Designing a helical minibinder against ribonuclease VapC

This site on ribonuclease VapC, from Pseudomonadota, poses a problem of mixed chemistry. Its helices and loops present acidic and basic side chains beside alanines, aromatic rings and exposed backbone. A binder must cover nonpolar surface while finding partners for the polar groups it takes away from water.

Target sequence: MRYMLDTNICIYLIKNDPAHVAKKFAHLNYGDAVISVITLAELRFGAFISKYREQEEQAILGLLEDIPVLSFDETITFSYAKLRAAIPDRRKDALDRLIAAHAVAADCILVTNNEADFKDYPNLTWENWVSGC

Starting binder, 84 residues: SERERYFAIAKLFVRQLRAATRAAGDDPERHTAAFDRLFPQFLRLLVREGMSPEYIEEFVIVQRGAFKRFAQRKAEERAARAQQ

In silico complex, binder last:
């Protein structure tokens, strides 16, 4: 079983804070945790607009040495359609929906600190490494 | 703050380890030797700087885990090249 980390969890790992998230990740083998290319896009956007752009871009490069990125290809679009049909609330974050669909299609446990954003998606397994076990 | 001092020391360790592993090329015995040389030096530095036991424990867990994943990734890359 693999973990797919959301954007906020990646930021916590880059900052090495909170410590218990870093410790949980430290126990994993290489390849046990992945990120969606959608998450990478969000991280790169955040770095691009930051006044600390170069520093944040280097942090992303370091993260990528440690965590493989999964491409979002056309096979994931079937999972996306099912998730969107099941949760028709147009106010849901579109990027969160794409990441949830990716996690389901890749058979990953989504790791998030915002389980309220993800708890209603069908077939999605999630964990909160910040506040829970 | 203690937290800022800890992170400065941890970042220095990571930088020195990366430099040593790059200089070693793709040689897992030399990578391990670099870790085994630097890791105890930095543990002693954390103790000398008066770091709390919680930070020392965090350093051990995080840096051993990071090195484990680095070694695993390098082994996967070697195995992939061997299949060409």
């Amino acid at each position: 079983m693999r973990y797919m980390l959301d954007t906020n969890i990646c930021i916590y790992l880059i900052k090495n804070d909170p410590a218990h998230v870093a410790k949980k990740f430290a126990h994993l083998n290489y390849g046990d945790a992945v990120i969606s290319v959608i998450t990478l896009a969000e991280l790169r956007f955040g770095a691009f607009i930051s006044k600390y752009r170069e520093q944040e871009e280097q942090a992303i490069l370091g993260l990528l040495e440690d965590i493989p990125v999964l491409s979002f290809d056309e096979t994931i679009t079937f999972s996306y359609a099912k998730l969107r049909a099941a949760i028709p609330d147009r106010r849901k974050d579109a990027l969160d929906r794409l990441i949830a669909a990716h996690a389901v299609a890749a058979d990953c446990i989504l790791v998030t600190n915002n389980e309220a954003d993800f708890k209603d998606y069908p077939n999605l397994t999630w964990e909160n490494w910040v506040s829970g076990c | 703050s203690e937290r800022e001092r800890y992170f400065a020391i941890a970042k220095l360790f990571v930088r020195q380890l990366r430099a040593a592993t790059r200089a070693a090329g793709d040689d897992p015995e030399r990578h391990t030797a670099a870790f085994d040389r630097l890791f105890p030096q930095f543990l002693r530095l954390l103790v000398r700087e008066g770091m709390s036991p919680e930070y020392i424990e965090e350093f051990v867990i995080v840096q051993r885990g990071a090195f484990k994943r680095f070694a695993q990734r390098k082994a996967e890359e070697r195995a992939a090249r061997a299949q060409q």

All structures and outcomes here are computed predictions, plausible but untested by experiment. The binder meets the target with its first and third helices, and each candidate is made from the best design so far.

Candidate 1. The binder receives E58W and K68S, both in helix 3. E58 hydrogen-bonds to target N16 and lies against target K23, while K68 hydrogen-bonds to the backbone of target H27 and L28. In this variant, predicted recognition of the target is far poorer than in the starting design. No reliable pose emerges, so added bulk and lost reach cannot be separated as causes. Neither replacement is kept.

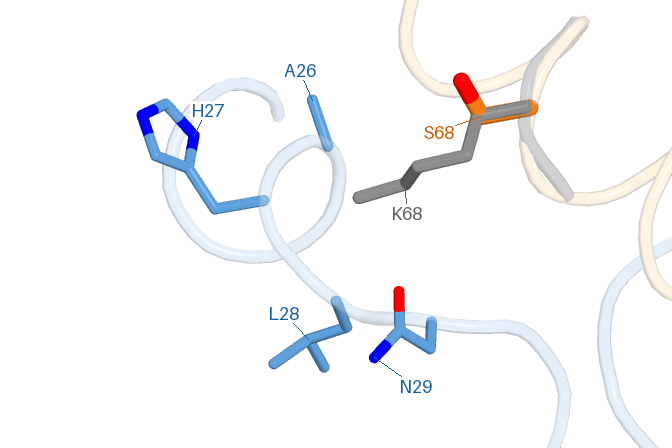
K68S, laid onto the earlier pose near target H27 and L28, with the old side chain gray, the new one orange and target residues blue. Here and below, any dashes link polar atoms that lie close in one sampled model; some don't hold up in repeat predictions, and the text doesn't count them.

Candidate 2. E58L alone replaces the glutamate that touches target N16 and K23. This replacement is predicted to favor binding, and it is carried forward. Leucine rests against target A19 and K23, although binder F7 and V62 loosen from target N16 and A22, respectively. Covering an alanine methyl and the hydrocarbon stem of a lysine may be worth more than the lost hydrogen bond.

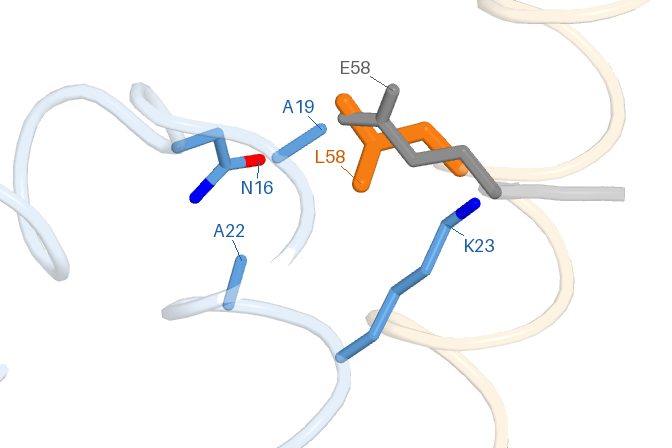
E58L beside target N16, A19 and K23.

Candidate 3. R3K changes a helix 1 arginine paired with target D17, and L58N changes the leucine on target A19 and K23. The predicted effect on binding, judged against the best design so far, is a reduction. K3 keeps the salt bridge. N58 trades its packing for a hydrogen bond to target N16, which binder F7 also touches again. Lost packing is a plausible cause, though neither replacement is isolated. Both are dropped.

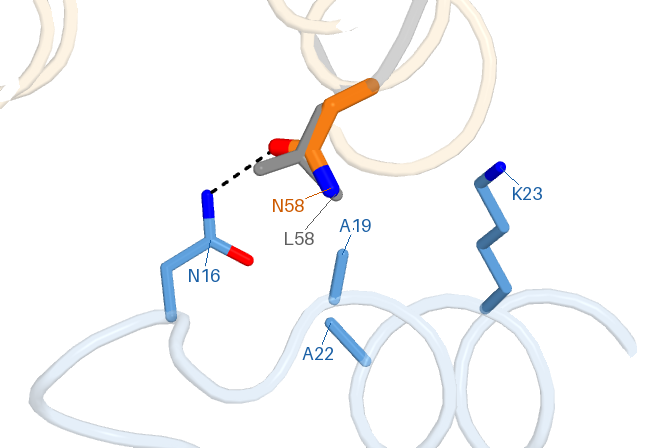
L58N beside target N16, A19 and K23.

Candidate 4. Here R73K is examined, at a helix 3 arginine that leans on target Y30 and hydrogen-bonds to the backbone of target E65. Modelled binding is essentially unaffected. Lysine makes both contacts, probably because it also has a long stem ending in a hydrogen-bond donor. R73 stays.

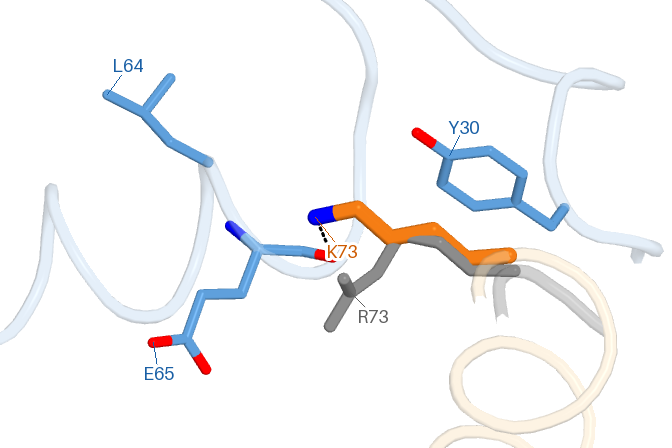
R73K beside target Y30 and E65.

Candidate 5. K68R and E76L change helix 3, where K68 bonds to the backbone of target H27 and L28, and E76 touches target Y30. In this variant, predicted recognition is improved over the best design so far, and both replacements are kept. R68 bonds to the backbone of target A26 and L28, while L76 stays on the tyrosine. Arginine offers more donors and leucine suits an aromatic surface, so either or both may contribute.

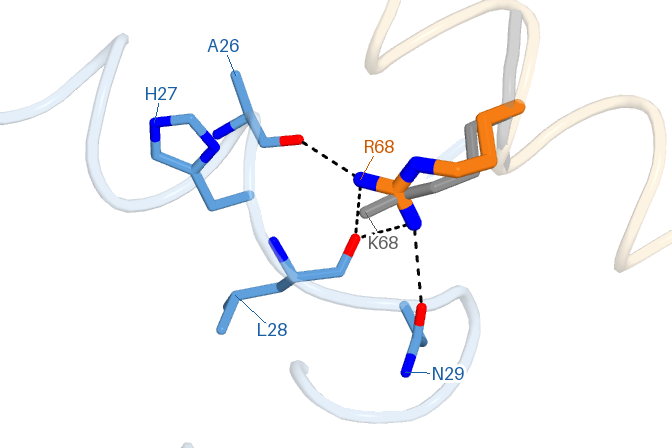
K68R beside target A26, H27, L28 and N29.

Candidate 6. F7V shrinks a helix 1 residue that only grazes target I14 and K15. The replacement has a roughly neutral influence on computed binding. Valine just brushes K15, suggesting that the ring contributes little in this design. F7 is retained.

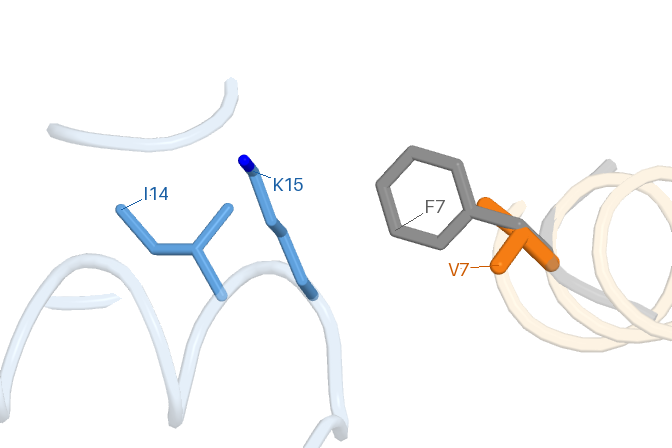
F7V beside target I14 and K15.

Candidate 7. V62A and R73F are combined in helix 3. V62 lightly touches target N16, A22 and A26, and R73 contacts target Y30 and the E65 backbone. The predicted effect on binding is a large reduction, and the pair is discarded. Phenylalanine cannot supply arginine's hydrogen bond, and alanine may leave a gap, but without a dependable pose both explanations are conjecture.

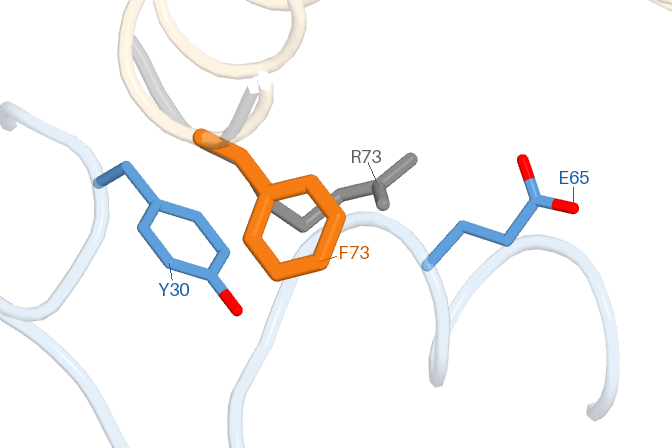
R73F, laid onto the earlier pose near target Y30 and E65.

Candidate 8. Here V62E is examined, at the same valine near target N16, A22 and A26. Predicted binding is greatly diminished, and the binder has no well-defined placement. A carboxylate beside two alanines would probably lose water without gaining a countercharge, so even a light contact may restrict what fits. V62 stays.

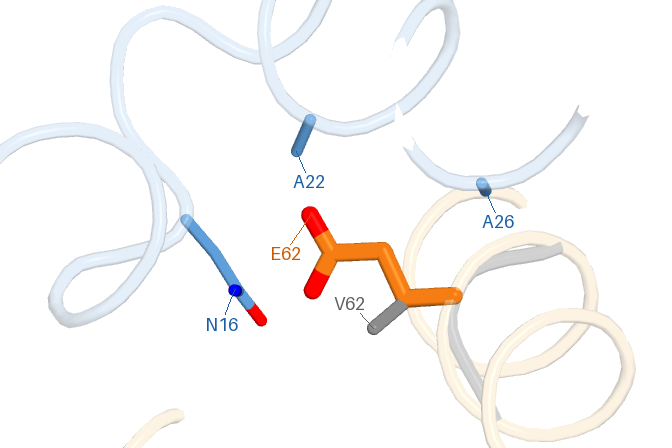
V62E, laid onto the earlier pose near target N16, A22 and A26.

Candidate 9. R69V and R73L change two helix 3 arginines. R69 hydrogen-bonds to the backbone of target F25 and A26, nestles among target F25, N29, Y30 and D66, and forms a salt bridge with D66. R73 contacts target Y30 and the E65 backbone. In this variant, predicted recognition is far poorer, with no trustworthy pose. Nonpolar side chains presumably cannot make up for the polar bonds, though each position's share is unknown. Both arginines stay.

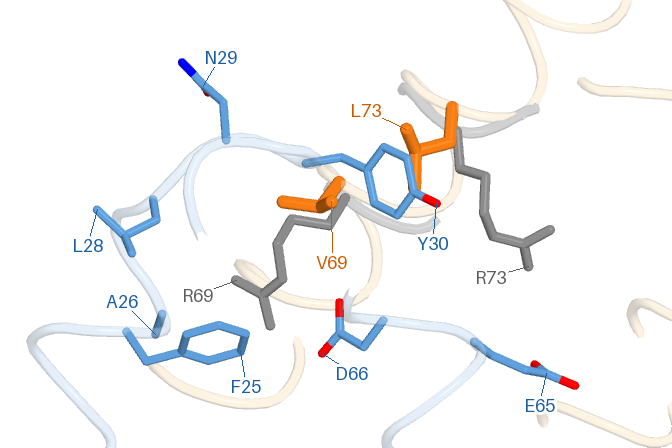
R69V and R73L, laid onto the earlier pose near target F25, Y30, E65 and D66.

Candidate 10. R18K changes the helix 1 arginine that forms a salt bridge with target E65. It has an approximately neutral influence on predicted binding. Lysine keeps the bridge, although one from binder R22 to the same glutamate disappears. Either positive side chain seems adequate at position 18, and R18 is retained.

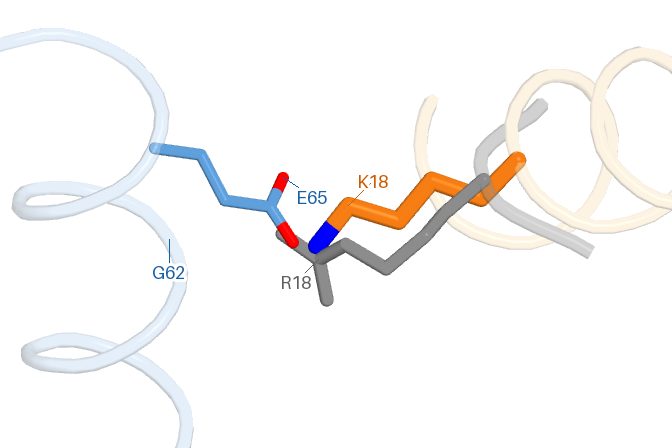
R18K beside target G62 and E65.

Candidate 11. R18N is paired with Q72H in helix 3. R18 bridges to target E65, while Q72 lies against target N29 and hydrogen-bonds to it and to the backbone of target Y30. The computed effect on binding is a large reduction. N18 makes no lasting contact, binder R22 loses its bridge to E65, and H72 simply rests on Y30. Polar losses on both helices may add up, and neither replacement is kept.

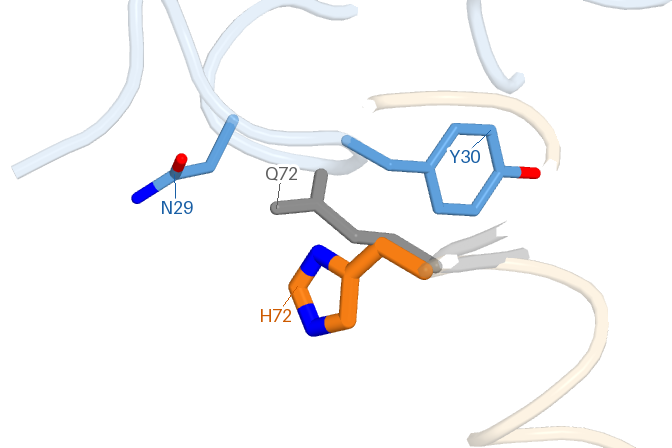
Q72H beside target N29 and Y30.

Candidate 12. Here I61K is examined, at a helix 3 isoleucine lying against target K23. Binding is predicted to be sharply diminished, and the new contacts cannot be assigned reliably. A likely reason is that a nonpolar contact with the lysine stem gives way to two neighboring positive charges. I61 stays.

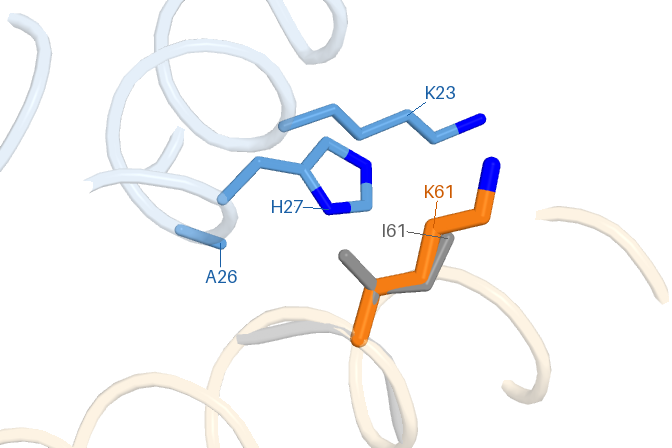
I61K, laid onto the earlier pose near target K23, A26 and H27.

Candidate 13. R69E reverses the charge of the residue that bonds to target D66 and the backbone of target F25 and A26. In this variant, predicted recognition is far poorer, and no clear pose is found. Glutamate cannot donate those hydrogen bonds and would probably repel D66. R69 stays.

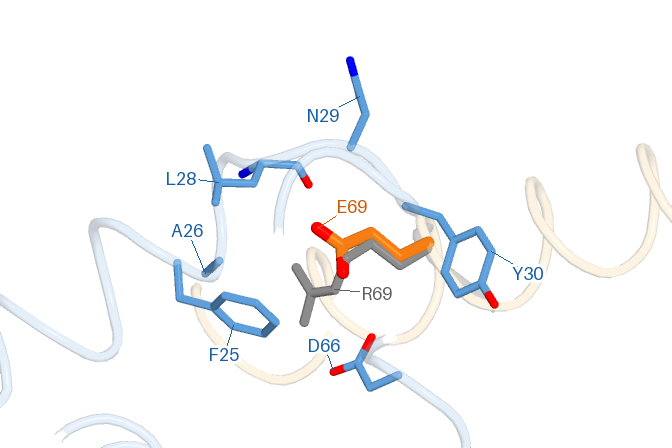
R69E, laid onto the earlier pose near target F25, A26 and D66.

Candidate 14. I61G removes the side chain on target K23, and R68S shortens the one reaching the backbone of target A26 and L28. Together they are predicted to disfavor binding strongly, and they are dropped. No convincing pose shows why. Lost packing, lost reach and glycine's tendency to destabilize helices are all possible causes.

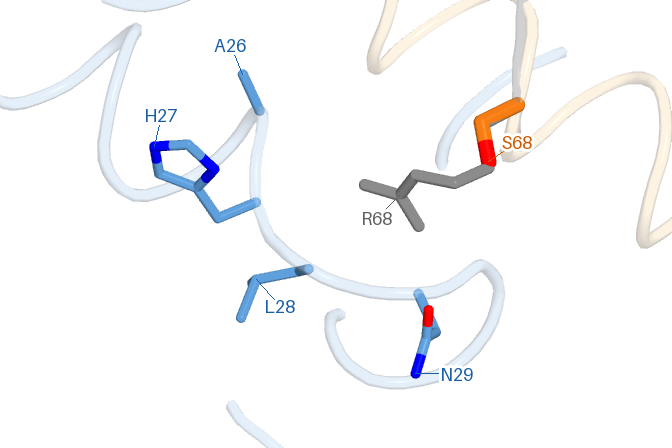
R68S, laid onto the earlier pose near target A26 and L28.

Candidate 15. R18N alone replaces the arginine paired with target E65. The predicted effect on binding is a reduction. N18 finds no stable partner and binder R22 loses its bridge to E65, while binder R73 gains one that apparently does not compensate. The loss is smaller than in candidate 11, suggesting that Q72H adds a cost there. R18 stays.

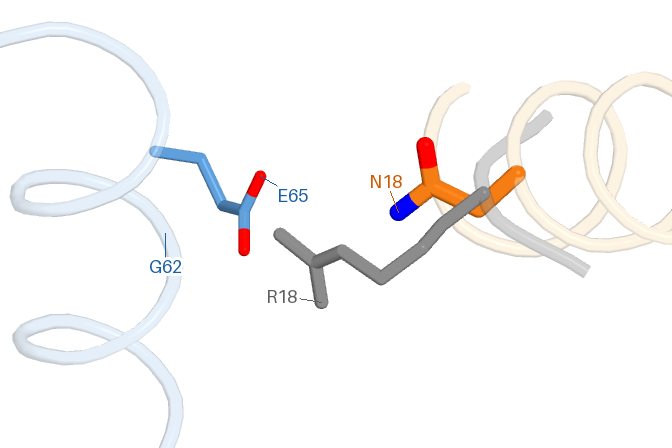
R18N beside target G62 and E65.

Candidate 16. Here M51K and L58E are examined. M51 sits in a binder loop without persistent target contact, and L58 rests on target A19 and K23. Predicted binding is enhanced, and both replacements are kept. K51 also lacks a lasting contact, while E58 preserves leucine's packing. Binder F7 settles against target N16 and D17, but binder R22 loses its bridge to target E65, and binder R69 its bond to the target A26 backbone. These contacts do not clearly explain the gain. Since leucine outperforms glutamate in candidate 2, the preference may depend on other residues, or M51K may be responsible.

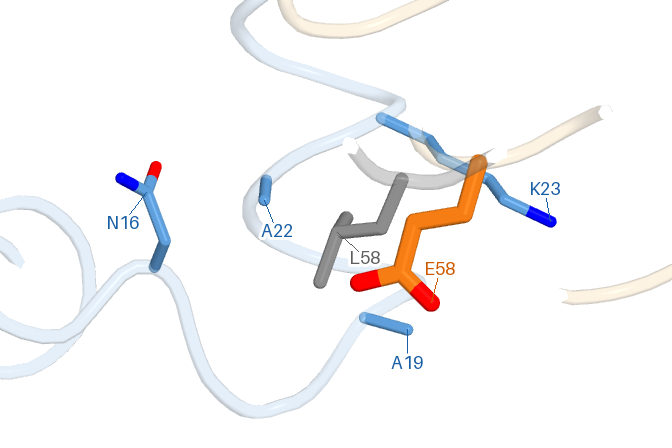
L58E beside target N16, A19 and K23.

Candidate 16 is the best design overall: SERERYFAIAKLFVRQLRAATRAAGDDPERHTAAFDRLFPQFLRLLVREGKSPEYIEEFVIVQRGAFRRFAQRKALERAARAQQ

It differs from the start by M51K, K68R and E76L, with position 58 back at glutamate. Its predicted binding is far better than that of the starting design, and its interface is modelled with confidence.

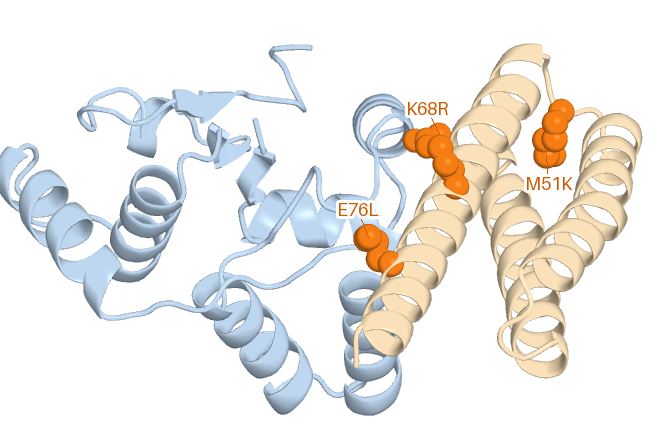
The final complex, with the target pale blue, the binder pale orange and side chains that differ from the start as orange spheres.

For this target, the predictions favor a third helix that offers long hydrogen-bond donors. Binder R69 serves target D66 and the F25 backbone, R68 and Q72 serve the target stretch from A26 to Y30, and arginine or lysine at 73 reaches the target E65 backbone. On helix 1, they favor arginine or lysine at 18, opposite target E65, while position 7 accepts phenylalanine or valine.

The predictions also favor hydrocarbon contact: binder I61 on target K23, V62 by target A22, and leucine or the stem of glutamate at 58 across target A19 and K23. Binder L76 on target Y30 is supported only jointly with R68. They argue against lysine at 61, glutamate at 62 or 69, and asparagine at 18, and against combinations that strip the long donors from 68, 69, 72 or 73.